# Designing a minibinder against molybdopterin synthase

The target is the molybdopterin synthase catalytic subunit from Gammaproteobacteria.

Target sequence: MHETRIVVGPAPFSVGEEYSWLAARDEDGAVVTFTGKVRNHNLGDSVKALTLEHYPGMTEKALAEIVAKARSRWPLGRVTVIHRVGELWPGDEIVFVGVTSAHRSSAFDAGQFIMDYLKTRAPFWKREATPEGDRWVEARDSDQQLAKRW

Starting binder: GREEIFKKMKLLLKYFRNNPDADEKELMMAYMELLDYSPIDERFEKLADKFLEVINEFMARKGLRIVKQ

Backbone model:
């Protein structure tokens, strides 16, 4: 029986499904979740993707050790850490952290701790940008392309 | 024991710092082994920070930049 769920990969995740697993323990009175999303910094003519890379195996290990450290400090029930990689667009859900505990303060503190350590101990990388390497969706150009097809 | 592993990791850190052509898979495996101890021993946690600096140098030579979320 695994009380910790760690996923690193390109697949989108369902916050509702992940919440359902976290909330299934009757012994836990608190469920704390955090979802991070890719921000849209461009409101003009274009939207730019973020492409994240990681080192498979190493990333999952680093996340597991962060969770182990949290469990050494707080009494936790279930813990979920999901981080997406690959091509991500503004608005995509990129990271999910869920923590349960019998105690509200433990769940909040552990959730914050996991997010803080994730930022410093589980590295993700992006390729240095080149004009050919970046992927763009031009709102006006995209609409024109679709119109030409009809 | 733990002291022998700590000594080994210090030597490996020196090796990777001096050998930019080393196999990055070996670097990552060393880092993962180090992580087995970092939750329970502050010395290993500090050493893990130094390994991450080296890992980021390897990645930078491949055109990869660390992402700060």
């Amino acid at each position: 029986m695994h009380e910790t769920r760690i996923v690193v990969g390109p697949a989108p995740f369902s916050v509702g499904e992940e919440y359902s697993w976290l909330a299934a323990r009757d012994e836990d009175g608190a469920v704390v979740t955090f979802t991070g999303k890719v921000r849209n910094h461009n409101l003009g003519d274009s939207v730019k993707a973020l492409t994240l890379e990681h080192y498979p195996g190493m990333t999952e290990k680093a996340l597991a050790e962060i969770v182990a450290k949290a469990r050494s400090r707080w009494p936790l029930g279930r813990v979920t850490v999901i981080h997406r990689v690959g091509e991500l667009w503004p608005g995509d859900e990129i990271v999910f952290v869920g923590v349960t505990s019998a105690h509200r303060s433990s769940a909040f503190d552990a959730g914050q701790f996991i997010m803080d350590y994730l930022k410093t101990r589980a590295p993700f990388w992006k390729r240095e940008a080149t004009p050919e390497g970046d992927r763009w969706v031009e709102a006006r150009d995209s609409d024109q392309q679709l119109a030409k097809r009809w | 024991g733990r002291e022998e592993i700590f000594k080994k990791m210090k030597l490996l850190l020196k090796y990777f710092r001096n050998n930019p052509d080393a196999d990055e898979k070996e670097l990552m495996m060393a880092y993962m082994e180090l992580l087995d101890y970092s939750p329970i021993d502050e010395r290993f946690e500090k050493l893990a920070d130094k390994f991450l600096e080296v890992i980021n140098e390897f990645m930078a030579r491949k055109g990869l930049r660390i992402v700060k979320q």

Every structure and every change in binding described here is predicted, not measured.

## The binder's helices and strand

Round 1 makes Y31K, I55L and N56F, with a large predicted loss. In the starting binder, Tyr31 rests against target Met58, while Ile55 contacts target Trp125 and Asn56 hydrogen-bonds to it. The variant cannot be placed reliably, so its contacts offer no explanation. The starting design remains the parent sequence, on which the next changes are made.

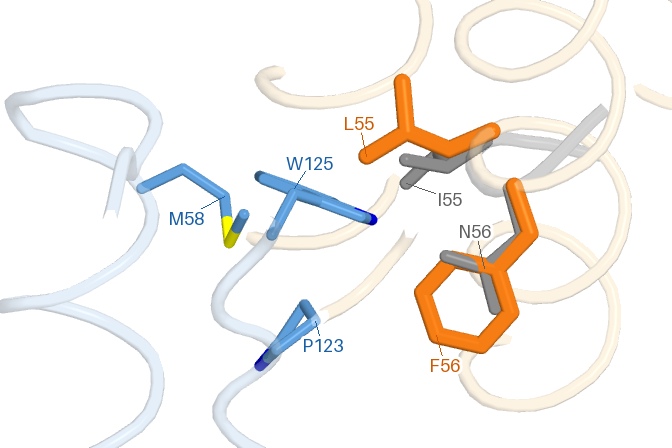
N56F and I55L are overlaid on the earlier pose, with old side chains gray, new ones orange, and target Met58, Pro123 and Trp125 blue. In every panel, a dashed line is a polar contact in that particular model; a bond that most other predictions lack is treated as absent in the text.

Round 2, with K14E, R65L and K68R, comes out ahead in the prediction and becomes the parent sequence. Binder Leu65 keeps arginine's backbone hydrogen bond to target Lys126 and its contact with target Glu128, and binder positions 14 and 68 make no lasting contact. Binder Glu45 gains a hydrogen bond to target Tyr117, but nothing at the changed sites explains the gain.

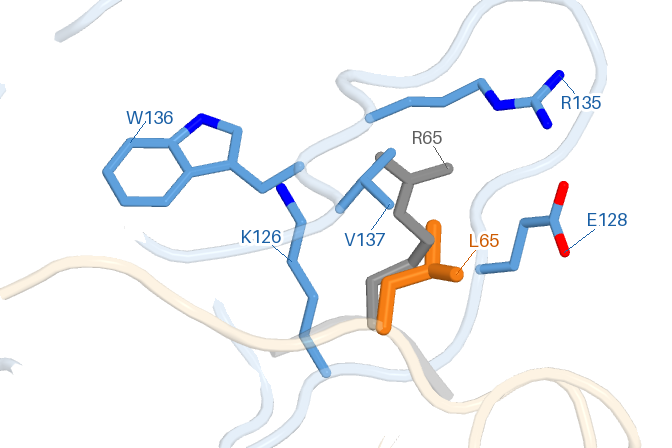
R65L is shown near target Lys126, Glu128 and Trp136, with the old binder overlaid on the new pose.

Round 3 tries L64R, L65F and R68P, and predicted affinity is lower. Binder Arg64 keeps leucine's contacts with target Glu53, Trp125 and Arg127 and adds a salt bridge to Glu53, while Phe65 and Pro68 alter no contacts of their own. The bond to target Tyr117 disappears. A new salt bridge does not guarantee a better design.

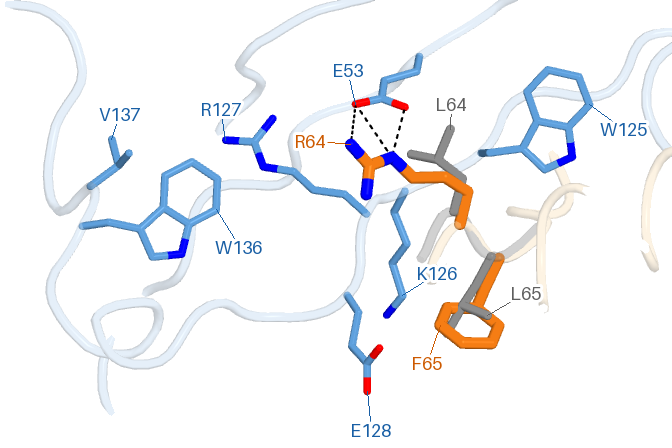
L64R and L65F appear beside target Glu53, Trp125, Arg127 and Glu128.

In round 4, G63S, L64R and R68K bring a large predicted loss. The binder shifts: Ser63 bonds to target Trp136 in place of glycine's backbone bond to target Glu128, and Arg64 has no stable partner. Glycine may permit a backbone turn that serine disfavors.

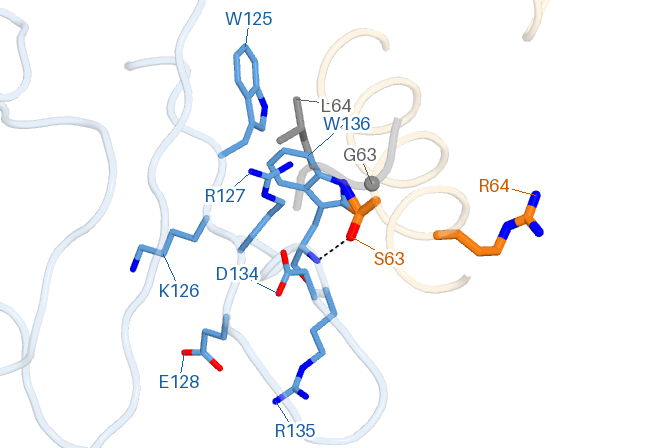
G63S and L64R are drawn with target Trp125, Glu128 and Trp136.

## The second helix and the tail

Round 5 combines P39V, L65R and V67F for a predicted gain, and this variant becomes the parent sequence. Binder Phe67 keeps valine's backbone bond to target Phe124 and its contacts with target Leu52 and Trp125, leaves Lys126, and newly reaches target Leu50 and Ile94. Binder Val39 touches target Lys69 as well as Glu65, and position 65 returns to arginine with the same contacts. The larger ring plausibly fills a hydrophobic patch better, although its effect is not isolated.

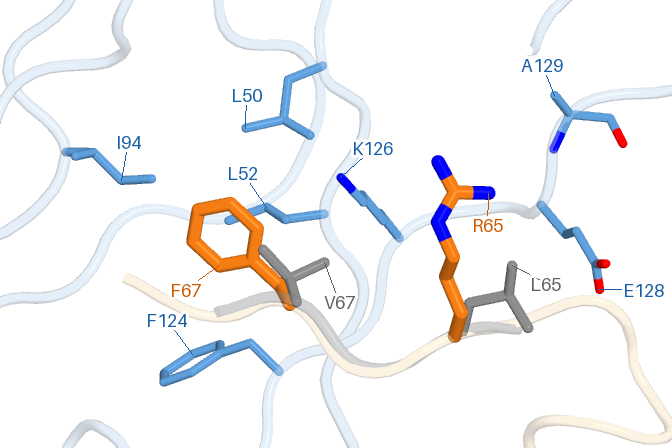
V67F and L65R are shown with target Leu50, Leu52, Ile94, Phe124 and Glu128.

Round 6 introduces M28V, S38T and K50E, leaving predicted affinity about level. Binder Val28 still touches target Tyr55 and Met58, and position 50 stays out of contact. Binder Thr38 gains hydrogen bonds to target Glu65 and Lys69, but Val39 loses its contact with that glutamate, so the effects may cancel. The parent sequence stays.

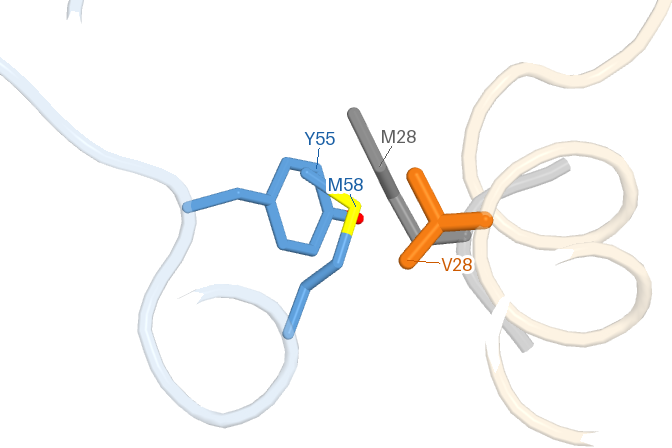
M28V sits beside target Tyr55 and Met58.

With K25E, L64I and F67Y, round 7 falls far behind in the prediction. Binder Tyr67 keeps phenylalanine's contacts, Ile64 loses target Glu53, and position 25 still only grazes target Tyr55. A hydroxyl in a hydrophobic patch could be costly, as could the different branching at position 64.

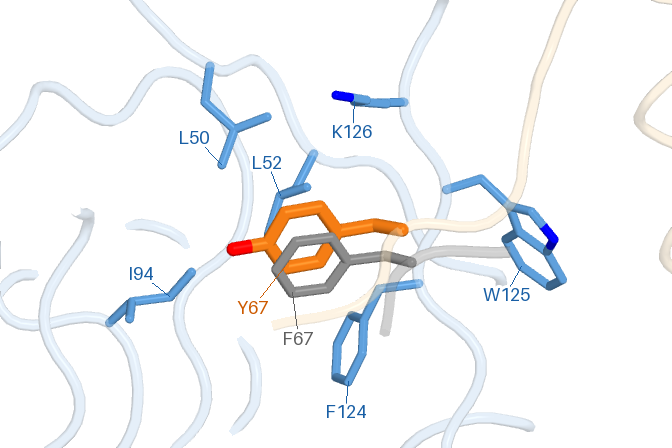
F67Y is drawn among target Leu50, Leu52, Ile94 and Phe124.

Round 8 makes E24K, D36Y and L64V, and predicted affinity is much lower. Binder Tyr36 gives up aspartate's salt bridge to target Lys61, and the shorter Val64 trades target Glu53 for Lys126. Binder Lys24 still meets target Tyr55, which makes the other two changes likelier causes.

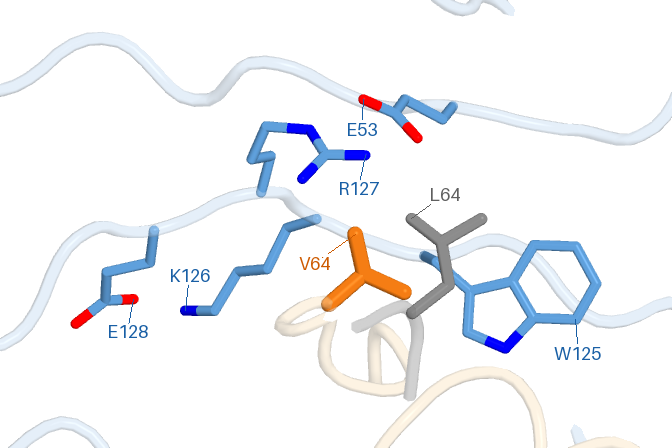
L64V is shown with target Glu53, Trp125, Lys126 and Arg127.

## The third helix and its neighbors

Round 9, carrying K25D, L52K and I66V, gives a predicted loss. Binder Leu52 lies against target Arg121 and Pro123, whereas lysine bonds to the backbone of target Thr120 and puts a positive charge near Arg121. Repulsion and lost packing may outweigh that bond and another from binder Asp25 to target Tyr55. Binder position 66 remains peripheral.

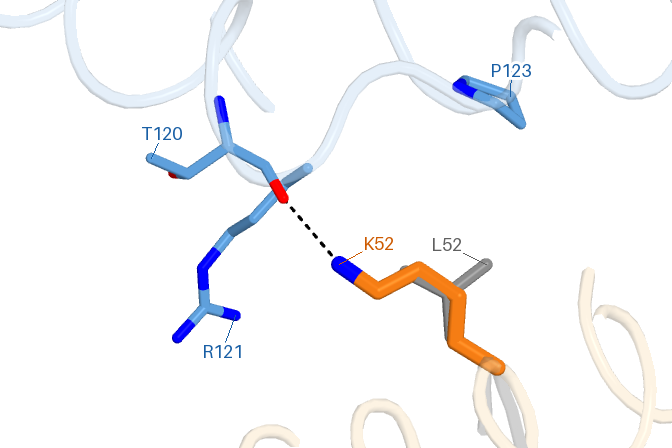
L52K appears near target Thr120, Arg121 and Pro123.

In round 10, Y31W, E45D and L64T come out far behind in the prediction. Binder Trp31 extends from target Met58 to Ala62 and Pro123, and Asp45 keeps the salt bridges to target Lys69 and Arg121, though it no longer packs against the arginine. Binder Thr64 only brushes leucine's former partners, suggesting that a small polar side chain covers this surface poorly.

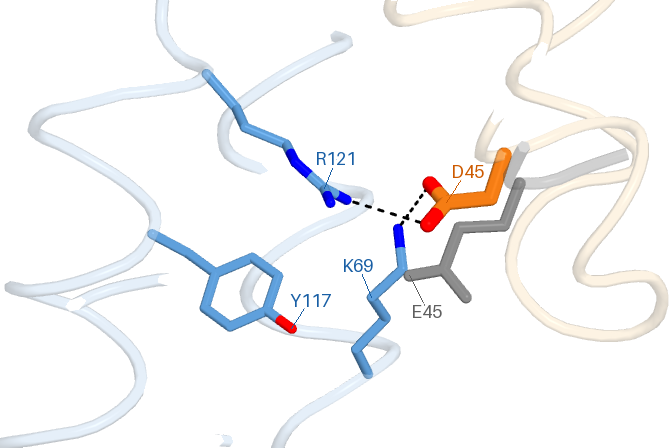
E45D is drawn with target Lys69, Tyr117 and Arg121.

Round 11 tests M28L, M59W and Q69I, and the predicted loss is large. Binder Leu28 loses target Met58, while Trp59 adds target Tyr55 to its Trp125 contact. Binder Ile69 trades target Leu118 for Ile94 and cannot make glutamine's side-chain hydrogen bonds; the bond to target His83 is gone. Either lost contacts or added bulk could be responsible.

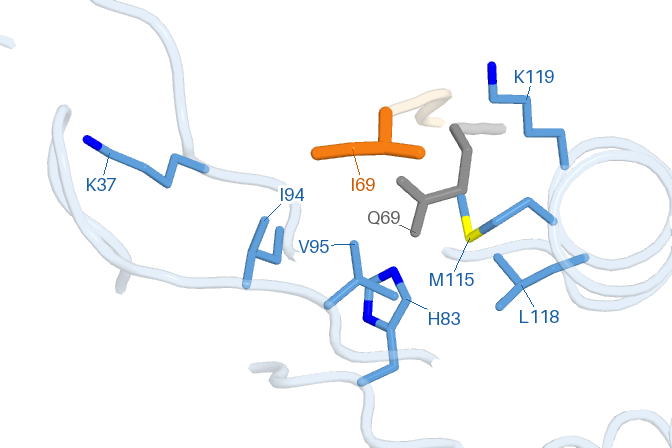
Q69I is shown among target His83, Ile94, Leu118 and Lys119.

## The target's charged helices

Round 12 brings M32Q, D36Y and L64H, with much lower predicted affinity. Binder Gln32 loses target Gly57, and Tyr36 again forfeits the salt bridge to target Lys61. Binder His64 hydrogen-bonds to target Glu53 but leaves Arg127. A new salt bridge between binder Arg68 and target Asp143 evidently does not compensate.

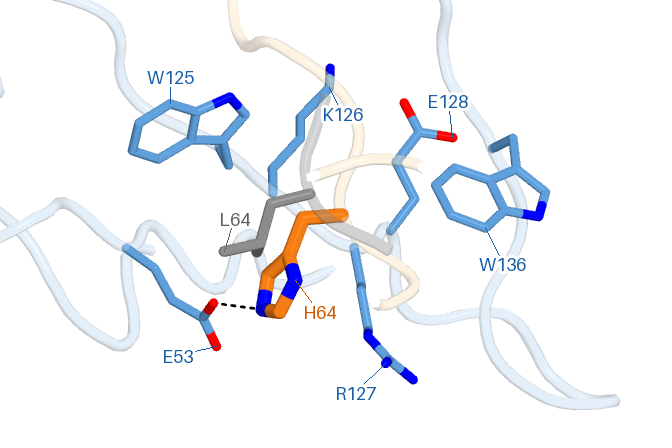
L64H appears with target Glu53, Trp125 and Arg127.

L35K, D49I and I66A put round 13 far behind in the prediction. Binder Lys35 keeps leucine's partners and adds a salt bridge to target Glu65, but Ile49 loses aspartate's bridge to target Arg121. Binder Ala66 stays marginal. The lost bridge may matter, as may the cost of partly burying lysine.

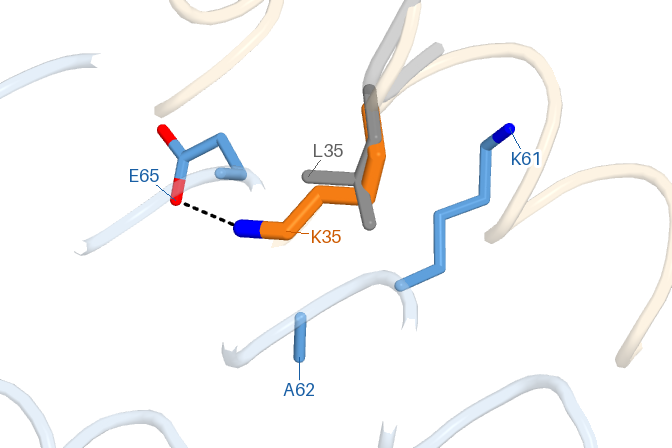
L35K lies beside target Lys61, Ala62 and Glu65.

Round 14 makes V39L, D49E and R65L, with essentially no predicted change, so the parent sequence is kept. Binder Leu39 trades target Glu65 for Ala68, and Leu65 retains the backbone bond to target Lys126. Binder Glu49 loses hold of target Arg121, so that bridge seems dispensable here, although a nearby negative charge may still help.

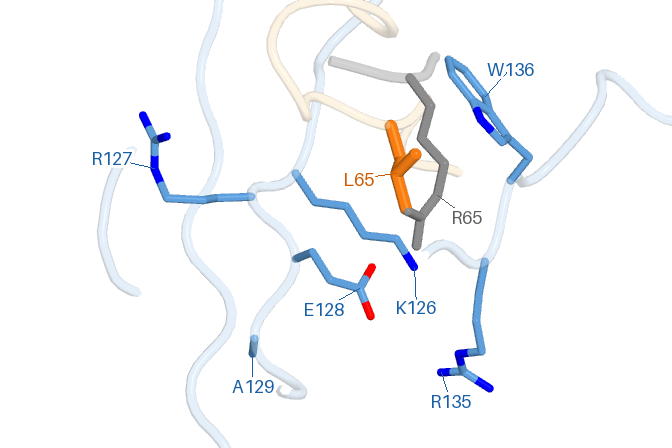
R65L is drawn with target Lys126, Glu128 and Trp136.

In round 15, Y31E, E45I and D49V produce a large predicted loss. Binder Ile45 and Val49 remove the salt bridges to target Lys69 and Arg121, while Glu31 sets a charge against the hydrophobic target Met58. Both are plausible penalties, and this round cannot separate them.

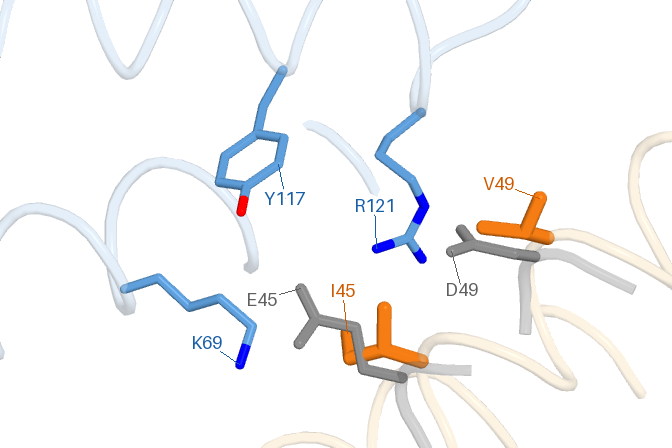
E45I and D49V are shown near target Lys69, Tyr117 and Arg121.

## The loops flanking the strand

Round 16 tries M59W, G63E and Q69Y and comes out behind in the prediction. Binder Trp59 again reaches target Tyr55, Glu63 keeps the backbone bond to target Glu128, and Tyr69 keeps the bond to target His83 while adding Met115. Binder Glu24 loses target Tyr55, but the contacts give no clear explanation.

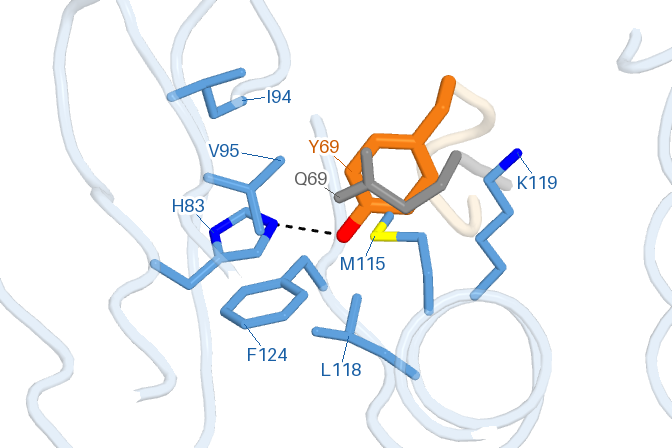
Q69Y appears among target His83, Met115, Leu118 and Lys119.

## The whole interface

The best design is the parent sequence from round 5. It carries K14E, P39V, V67F and K68R, has a confidently modelled interface, and has higher predicted affinity than the start.

Best design: GREEIFKKMKLLLEYFRNNPDADEKELMMAYMELLDYSVIDERFEKLADKFLEVINEFMARKGLRIFRQ

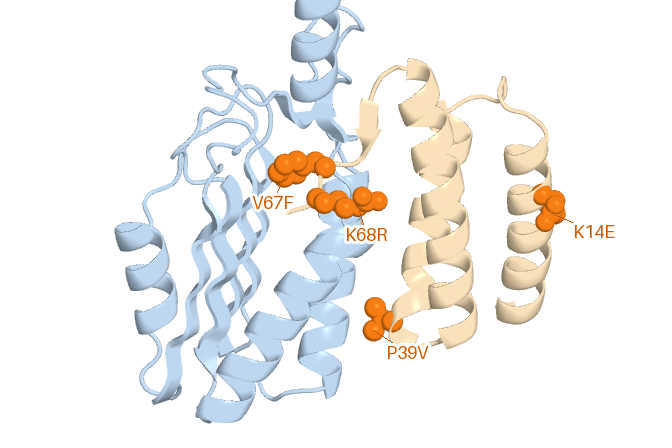
The whole complex shows the target in pale blue and the binder in pale orange, with side chains that differ from the start as orange spheres.

The predictions favor a binder whose backbone at positions 63, 65 and 67 pairs with target Glu128, Lys126 and Phe124. Binder position 65 accepts arginine or leucine, while glycine is preferred at 63, phenylalanine at 67 near target Leu50, Leu52 and Ile94, and glutamine at 69 beside target His83. Binder Leu64 appears worth keeping: every variant replacing it falls behind, though always alongside other changes.

On the binder's helices, the predictions favor hydrophobic or aromatic side chains at 28, 31, 32 and 35 around target Tyr55, Met58 and Ala62, and at 52, 55 and 59 along target Pro123 and Trp125, with binder Asn56 supplying a hydrogen bond. They also favor acidic residues at binder positions 36, 45 and 49, facing target Lys61, Lys69 and Arg121. They argue against neutralizing those acids, placing charges at binder positions 31, 35 or 52, or giving up close hydrophobic packing for an extra polar contact.